An arginine, charged at its tip and greasy along its stem, borders a hydrophobic patch on the target, an antitoxin SocA-like Panacea domain-containing protein from Cyanophyceae. The binder is a 73-residue minibinder that lays its second helix across this patch.

Target sequence: MSHQPNIKRISEVIALILRLMGGYIFAKTKLVKIVYLLDVIQARQGNKNFSTAIYKSYYYGPYSDDIDDAINLLTDFGYVEIGQESRFDGNTYYTFTLKDTPCFGELSQKEKNDISQDISQFRDIKLKQILEVVYSTKEYDNTQFGEEVKL

Starting design: NDDDDDDAVDLAALRKKLAALKGSPRSGIILLVILIILRDNGSSPEAKELYAEAKKEYEELKAAGKFDVDFPQ

Co-folded model of the target and the binder:
Amino acid sequence: MSHQPNIKRISEVIALILRLMGGYIFAKTKLVKIVYLLDVIQARQGNKNFSTAIYKSYYYGPYSDDIDDAINLLTDFGYVEIGQESRFDGNTYYTFTLKDTPCFGELSQKEKNDISQDISQFRDIKLKQILEVVYSTKEYDNTQFGEEVKL
Amino acid sequence: NDDDDDDAVDLAALRKKLAALKGSPRSGIILLVILIILRDNGSSPEAKELYAEAKKEYEELKAAGKFDVDFPQ
């Protein structure tokens, strides 16, 4: 059976993550890595393909085009607002603000509870710290550059 | 110092979560997140005690081949 990303399900996961993080996430890399770590935690408990996102190894760890598509759906429907914030280092970073919660029916109440249990501690983690966690996972560590991360 | 409020807010919750994770398959990643938060934000004696407890469990998981990260103080 071929694996097909479910963009509505990924969108609900992202929206719930944003809500659990206080309605705001600074930097796209942090958002993507929280979804990745959620999928790793769930896969290690037997719930393979929890979000349905497919990850590939890249310069800053795993990335997913499916998450990008979900972000586009969330912004197009007005659930998430993307902003930009300049830092003293001269760089501009994307910011993500939850405006409304989608109700696509893709997550059960049990799955919402699992997400909360898995990631509630991420609220105050910094970008460098979450990358440290990501690089320590064997799922990523065993993946060659450009290849799919097997969960 | 941006750590003071985090110490006051999180320790009871982190202690409860650490206890619930003992021996759990999901504890590896959640445990690592707890370790990094305590390493960088825990200055109180309670936070240091909790860090030591979490690090001991981490070292057991590391010996099982799950993690290859040192946590300097």

All structures and binding outcomes here are computed, and none has been measured. Every mutation is in the binder, and each design is compared with the parent, the best design up to that point.

## Design 1: R26L/I36V

The binder's Arg26, in a loop, lies against target Gln45 and forms a salt bridge with target Asp118. Its Ile36, in helix 2, rests on target Gln129 and Glu132. With both replaced, predicted binding is weaker, and the parent stays. The pose shifts: Leu26 only grazes the target's Gln45, while Val36 meets its Gln129 and Val133. The lost salt bridge may matter, but the mutations are not separated.

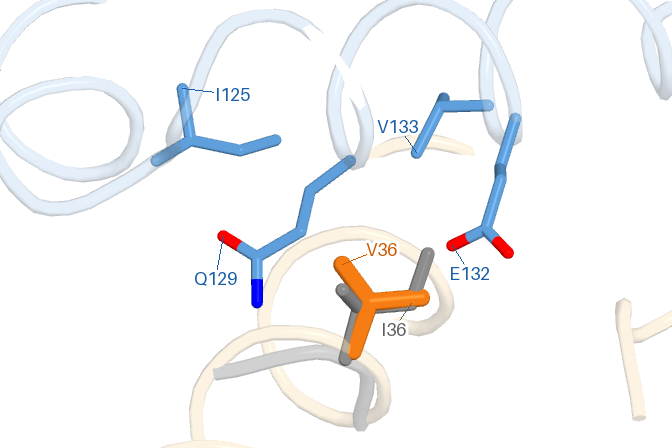
I36V near target Gln129, Glu132 and Val133, with the old side chain gray, the new one orange and target residues blue. Each close-up shows one of several predicted models, with close polar atoms joined by dashes; the description keeps to bonds found in a majority of the models.

## Design 2: R26N/R39K

This pair alters two salt-bridging binder arginines: Arg26, paired with target Asp118, and Arg39 in helix 2, paired with target Glu132. Predicted binding weakens, and the pair is dropped. The complex is too uncertain for contacts to be read. Asparagine gives up the charge, and lysine may not match arginine's reach and hydrogen bonding.

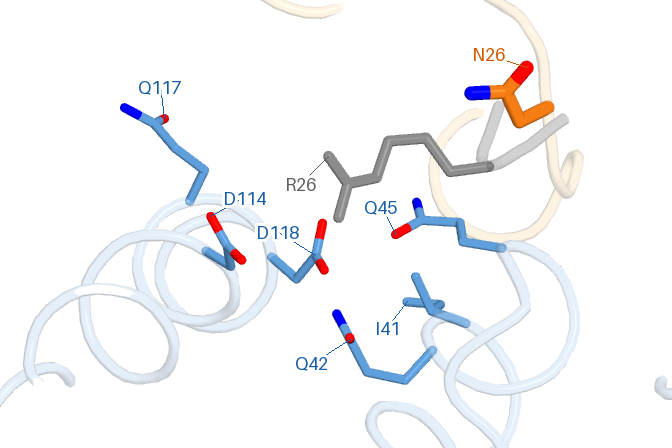
R26N near target Gln45, Gln117 and Asp118.

## Design 3: D6G/V33I/R39K

The binder's Asp6 has no steady partner, Val33 sits in helix 2 against target Gln121, Phe122 and Val133, and Arg39 pairs with target Glu132. The result is weaker predicted binding, so the starting design remains the parent. No reliable pose emerges. Isoleucine might crowd a snug site, though R39K, shared with design 2, is also suspect.

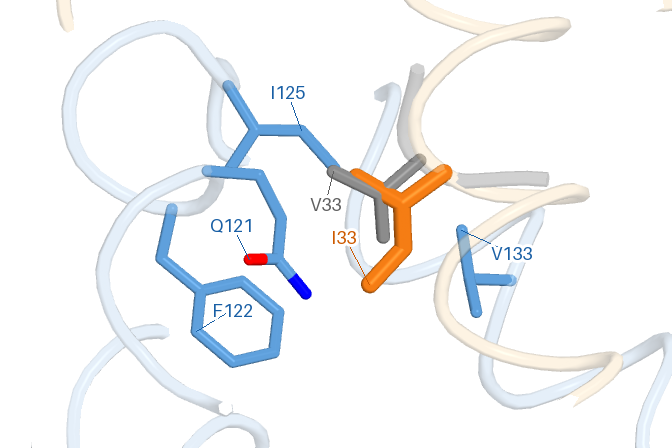
V33I among target Gln121, Phe122, Ile125 and Val133.

## Design 4: G28D/I30Q

Early in the binder's helix 2, Gly28 makes no lasting contact and Ile30 only brushes target Ile41, Gln117 and Asp118. Predicted binding is stronger, and this becomes the parent. Asp28 forms a salt bridge with target Arg44, and Gln30 settles against target Ile41 and Gln121. Glutamine plausibly suits this partly polar edge, but either mutation could supply the gain.

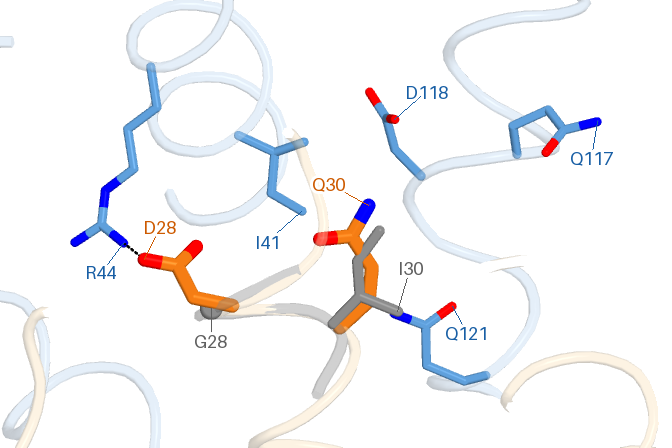
I30Q and G28D near target Ile41, Arg44 and Gln121.

## Design 5: D4F/V9I/K17S

In the binder's N-terminal loop, Asp4 touches target Lys126 and Val9 skims target Asp124. Lys17, in helix 1, hydrogen-bonds to the backbone of target Gln117 and touches target Gln121. Together the mutations strengthen predicted binding, and all are kept. Phe4 lies against target Arg87 and makes a backbone hydrogen bond to target Lys126. Ile9 meets target Asp124 more fully, and Ser17 retains the Gln121 contact. Better packing by the loop is a possible cause.

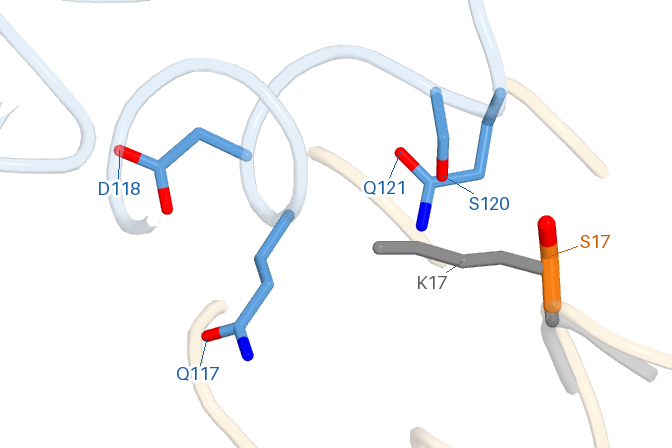
K17S near target Gln117, Ser120 and Gln121.

## Design 6: R26L/I36V/A64K

The binder's Arg26 now has a backbone hydrogen bond to target Gln45 besides its salt bridge to target Asp118. Ile36 touches target Gln129 and Glu132, while Ala64, in helix 3, has no partner. Predicted binding is about the same, and the parent stands. Leu26 rests on target Gln45, Val36 reaches target Gln129 and Val133, and Lys64 stays unengaged. The cost seen in design 1 evidently depends on context.

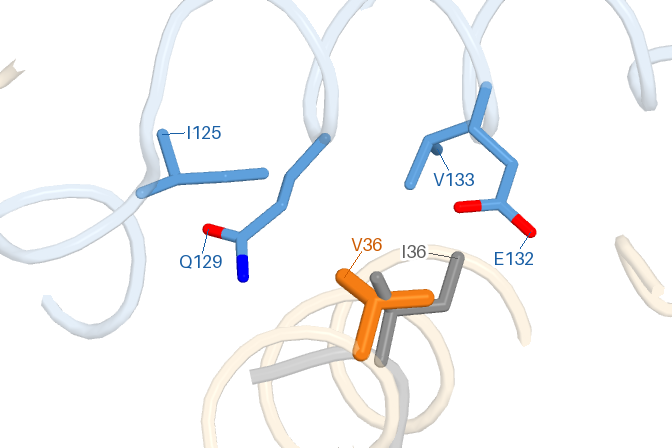
I36V beside target Ile125, Gln129, Glu132 and Val133.

## Design 7: L21H/I34L

Both binder residues meet target Gln121, Leu21 lightly from helix 1 and Ile34 more fully from helix 2. Binding is predicted to be weaker, so neither mutation is kept. His21 and Leu34 make no steady target contact, and binder Ser17 also loses the glutamine. The packing around it seems sensitive to side-chain shape.

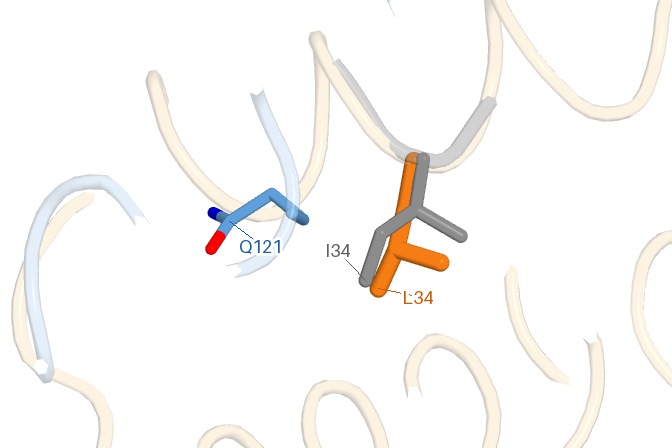
I34L beside target Gln121.

## Design 8: A13N/V69L

Ala13, in the binder's helix 1, has no steady contact, and Val69, in its C-terminal loop, touches target Ser136. This design has stronger predicted binding and takes over as parent. Asn13 hydrogen-bonds to the backbone of target Ser120, and the longer Leu69 covers target Ser136 and Thr137. Binder Asp2 also gains a salt bridge with target Arg87. Both new side chains appear to reach surface their predecessors missed, so the credit cannot be divided.

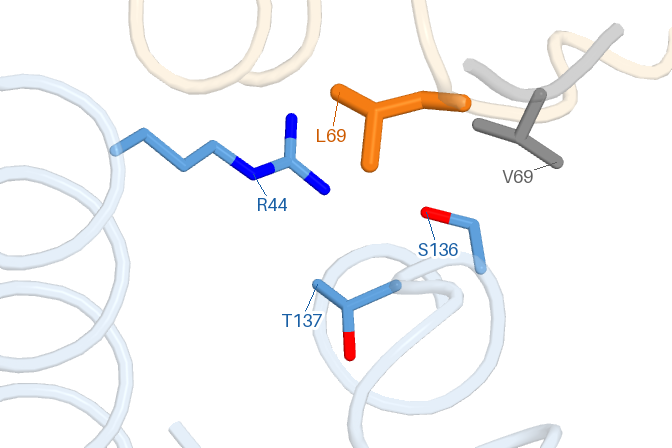
V69L near target Arg44, Ser136 and Thr137.

## Design 9: I9V/D28S

The binder's Ile9 lies against target Asp124, and its Asp28 pairs with target Arg44. Predicted binding hardly changes, and the parent is retained. Val9 makes only a glancing contact, Ser28 hydrogen-bonds to the arginine, and binder Asp68 takes over the salt bridge. A charge at position 28 therefore looks dispensable.

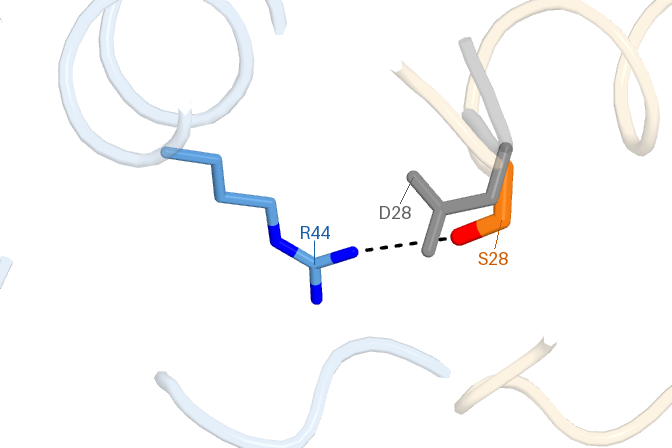
D28S beside target Arg44.

## Design 10: D2N/R26I/I36V

Binder Asp2 touches target Phe26 and forms a salt bridge with target Arg87. Binder Arg26 now sits near the like charge of target Arg44, and Ile36 meets target Gln129 and Glu132. Predicted binding stays level, so nothing is carried forward. Asn2 and Ile26 have no steady partners, while Val36 holds on to target Gln129. Relieved repulsion and new hydrogen bonds from binder Gln30 to the target backbone may offset the lost salt bridge.

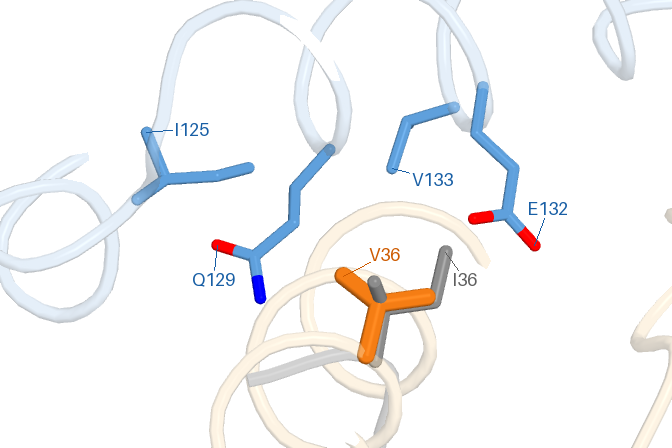
I36V near target Gln129, Glu132 and Val133.

## Design 11: D2Y/D10T

Two aspartates in the binder's N-terminal loop change: Asp2, which meets target Phe26 and Arg87, and Asp10, whose backbone hydrogen-bonds to target Asp124. Weaker predicted binding leaves the parent in place. Tyr2 touches the target's Arg87 and Thr10 its Asp124, but without the salt bridge or hydrogen bond. Binder Ile9, Asn13 and Leu14 lose contacts too. Since design 10 tolerates losing Asp2, a disturbance around position 10 is the likelier cause.

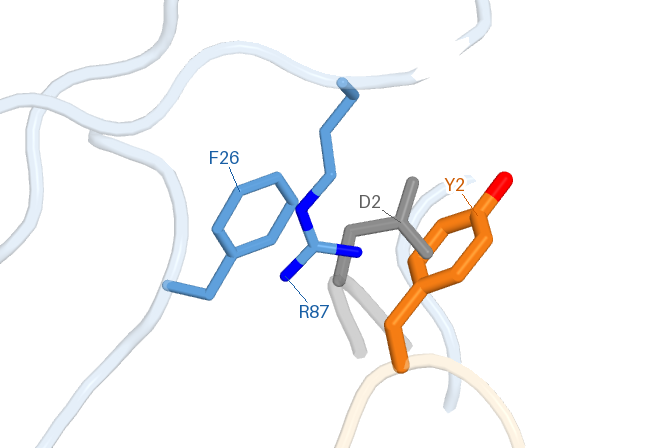
D2Y near target Phe26 and Arg87.

## Design 12: D3S/S17H/P72Y

The binder's Asp3 touches target Lys126, Ser17 touches target Gln121, and Pro72, near the C terminus, grazes target Glu132. There is no real change in predicted binding, and the mutations are set aside. Ser3 disengages, His17 spans target Ser120 and Gln121, and Tyr72 stays marginal. The histidine's wider contact may balance bonds lost by binder Asp2 and Asn13.

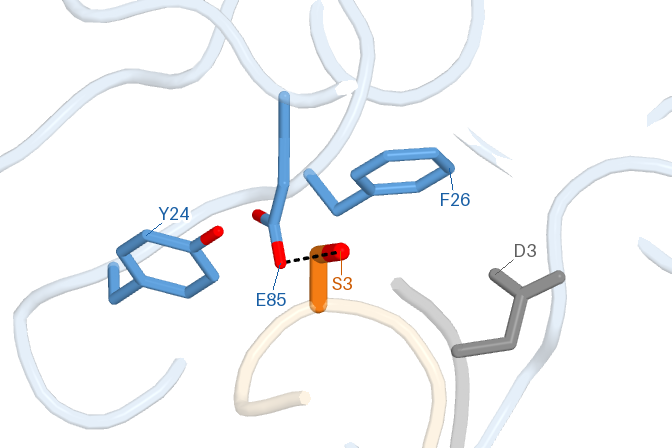
D3S, with the old binder laid onto the new pose, near target Tyr24, Phe26 and Glu85.

## Design 13: F4M/I29G/L32F

Binder Phe4 has no steady contact in this parent. In helix 2, Ile29 rests on target Val40, Ile41 and Arg44, and Leu32 on target Val133. Predicted binding is far weaker, and the design is discarded. No dependable pose is found. Glycine probably empties the hydrophobic patch and loosens the helix, while phenylalanine may crowd it, although neither is tested alone.

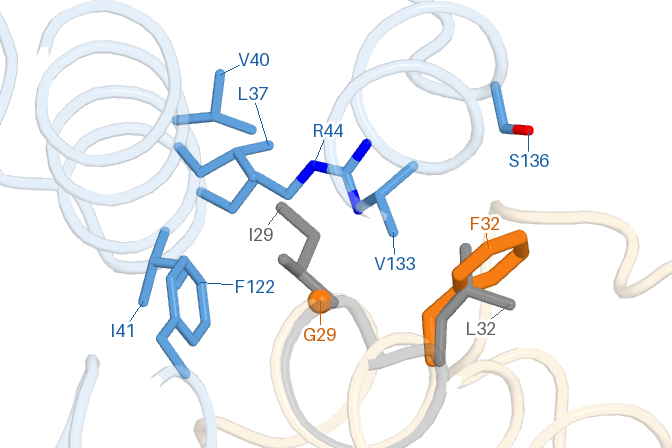
I29G and L32F near target Leu37, Val40, Ile41, Arg44 and Val133.

## Design 14: D10P/L69Y

The binder's Asp10 makes its backbone hydrogen bond to target Asp124, and Leu69 covers target Ser136 and Thr137. Predicted binding comes out much weaker, so the parent holds. Pro10 touches the target aspartate but loses the bond, as Thr10 did, and proline has no backbone NH to donate. Tyr69 keeps the leucine's partners and adds a hydrogen bond to target Arg44. The contacts point toward position 10 but do not fully explain so large a loss.

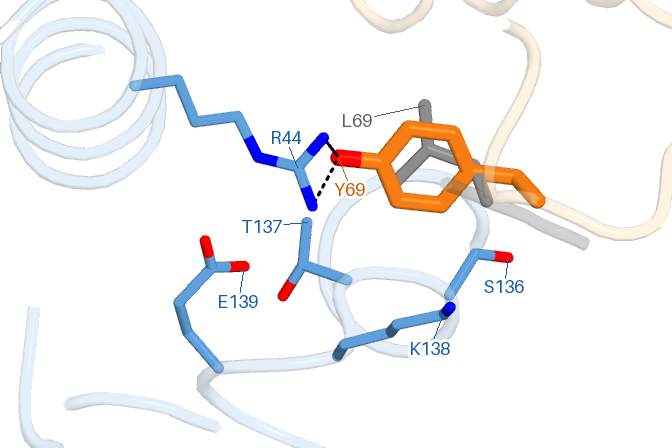
L69Y near target Arg44, Ser136 and Thr137.

## Design 15: D28P

This single mutation replaces the binder aspartate that pairs with target Arg44 at the start of helix 2. Predicted binding becomes stronger, making this the new parent. Pro28 only brushes the arginine, binder Asp68 supplies the salt bridge, and binder Arg26 no longer lies close to that like charge. Serine brings similar rearrangements in design 9 without a gain, so proline may add something of its own, perhaps by stiffening the helix's first turn.

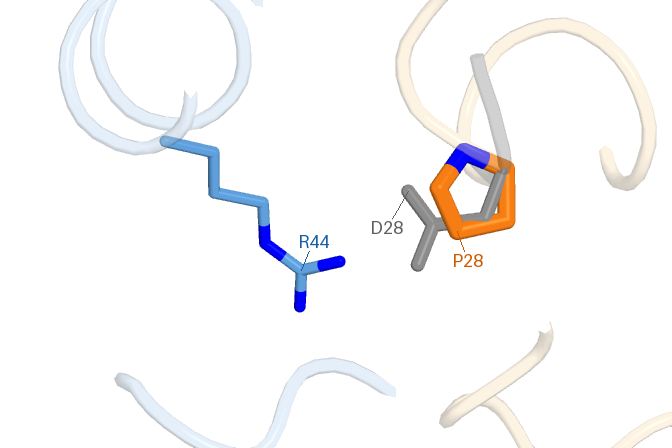
D28P beside target Arg44.

## Design 16: Q30F

Gln30, in the binder's helix 2, lies against target Ile41 and Gln121. With phenylalanine there, predicted binding is weaker, and the glutamine stays. Phe30 keeps both contacts and adds target Asp118, but binder Val33 and Ile34 lose target Gln121. The ring likely displaces neighbouring packing while setting a nonpolar surface against a charge.

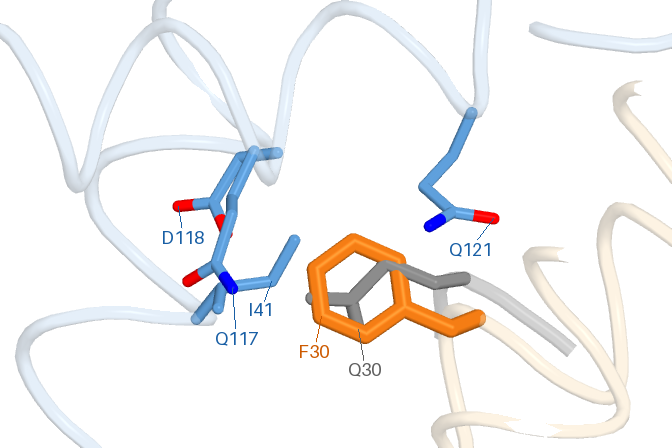
Q30F among target Ile41, Gln117, Asp118 and Gln121.

## Design 17: N13S/R39S/D70G

Binder Asn13 hydrogen-bonds to the backbone of target Ser120, Arg39 pairs with target Glu132, and Asp70, in the C-terminal loop, skims target Ser136. The three mutations leave predicted binding far weaker and are not adopted. None of the new residues holds a contact, and binder Asn41 and Leu69 lose target Gln129 and Thr137, respectively. The serines are probably too short to replace the two polar anchors.

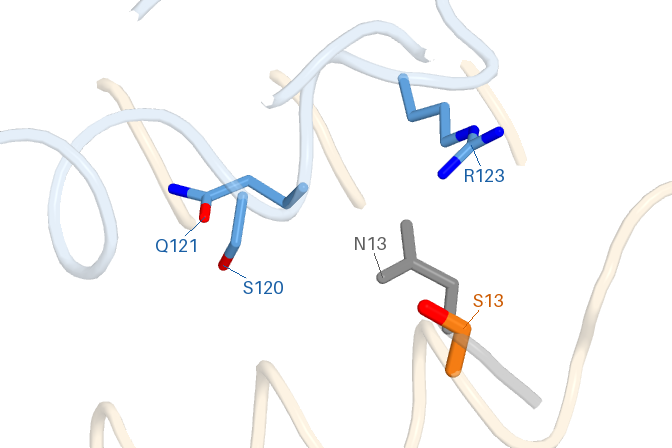
N13S near target Ser120, Gln121 and Arg123.

## What the target wants

The best design overall is design 15, which differs from the start by D4F/V9I/A13N/K17S/G28P/I30Q/V69L. Its predicted binding is far stronger than the starting design's, and its modelled interface is confident.

Final design: NDDFDDDAIDLANLRKSLAALKGSPRSPIQLLVILIILRDNGSSPEAKELYAEAKKEYEELKAAGKFDLDFPQ

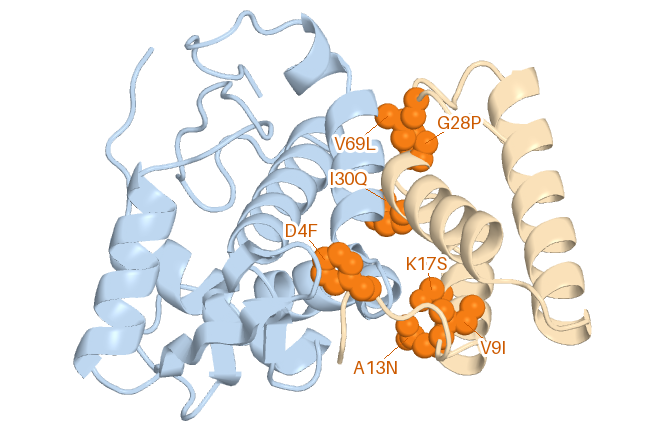
The whole final complex, with the target pale blue, the binder pale orange and side chains that differ from the start as orange spheres.

The predictions favor an aliphatic face on the binder's helix 2. Ile29 covers target Val40, Ile41 and Arg44, Leu32 and Val33 meet target Val133, and Val33 also reaches target Phe122 and Ile125. Binder Gln30 and Ile34 gather around target Gln121. The clearest evidence, from single mutations, favors proline over aspartate at position 28 and glutamine over phenylalanine at 30.

Around this core, the predictions favor polar side chains with enough reach: binder Arg39 for target Glu132, Asn13 for the backbone of target Ser120, and Asp68 for target Arg44. In the loops, binder Phe4 lies on target Phe26 and Arg87, and Leu69 on target Ser136 and Thr137. Binder Asp10 bonds to target Arg123 and Asp124. Positions 2, 17, 26 and 36 appear more forgiving.

The predictions argue against an aromatic ring at binder position 30 and, less firmly, against replacing Asp10 or Arg39 or resizing the core side chains. Those changes appear only alongside others, so their individual costs remain uncertain.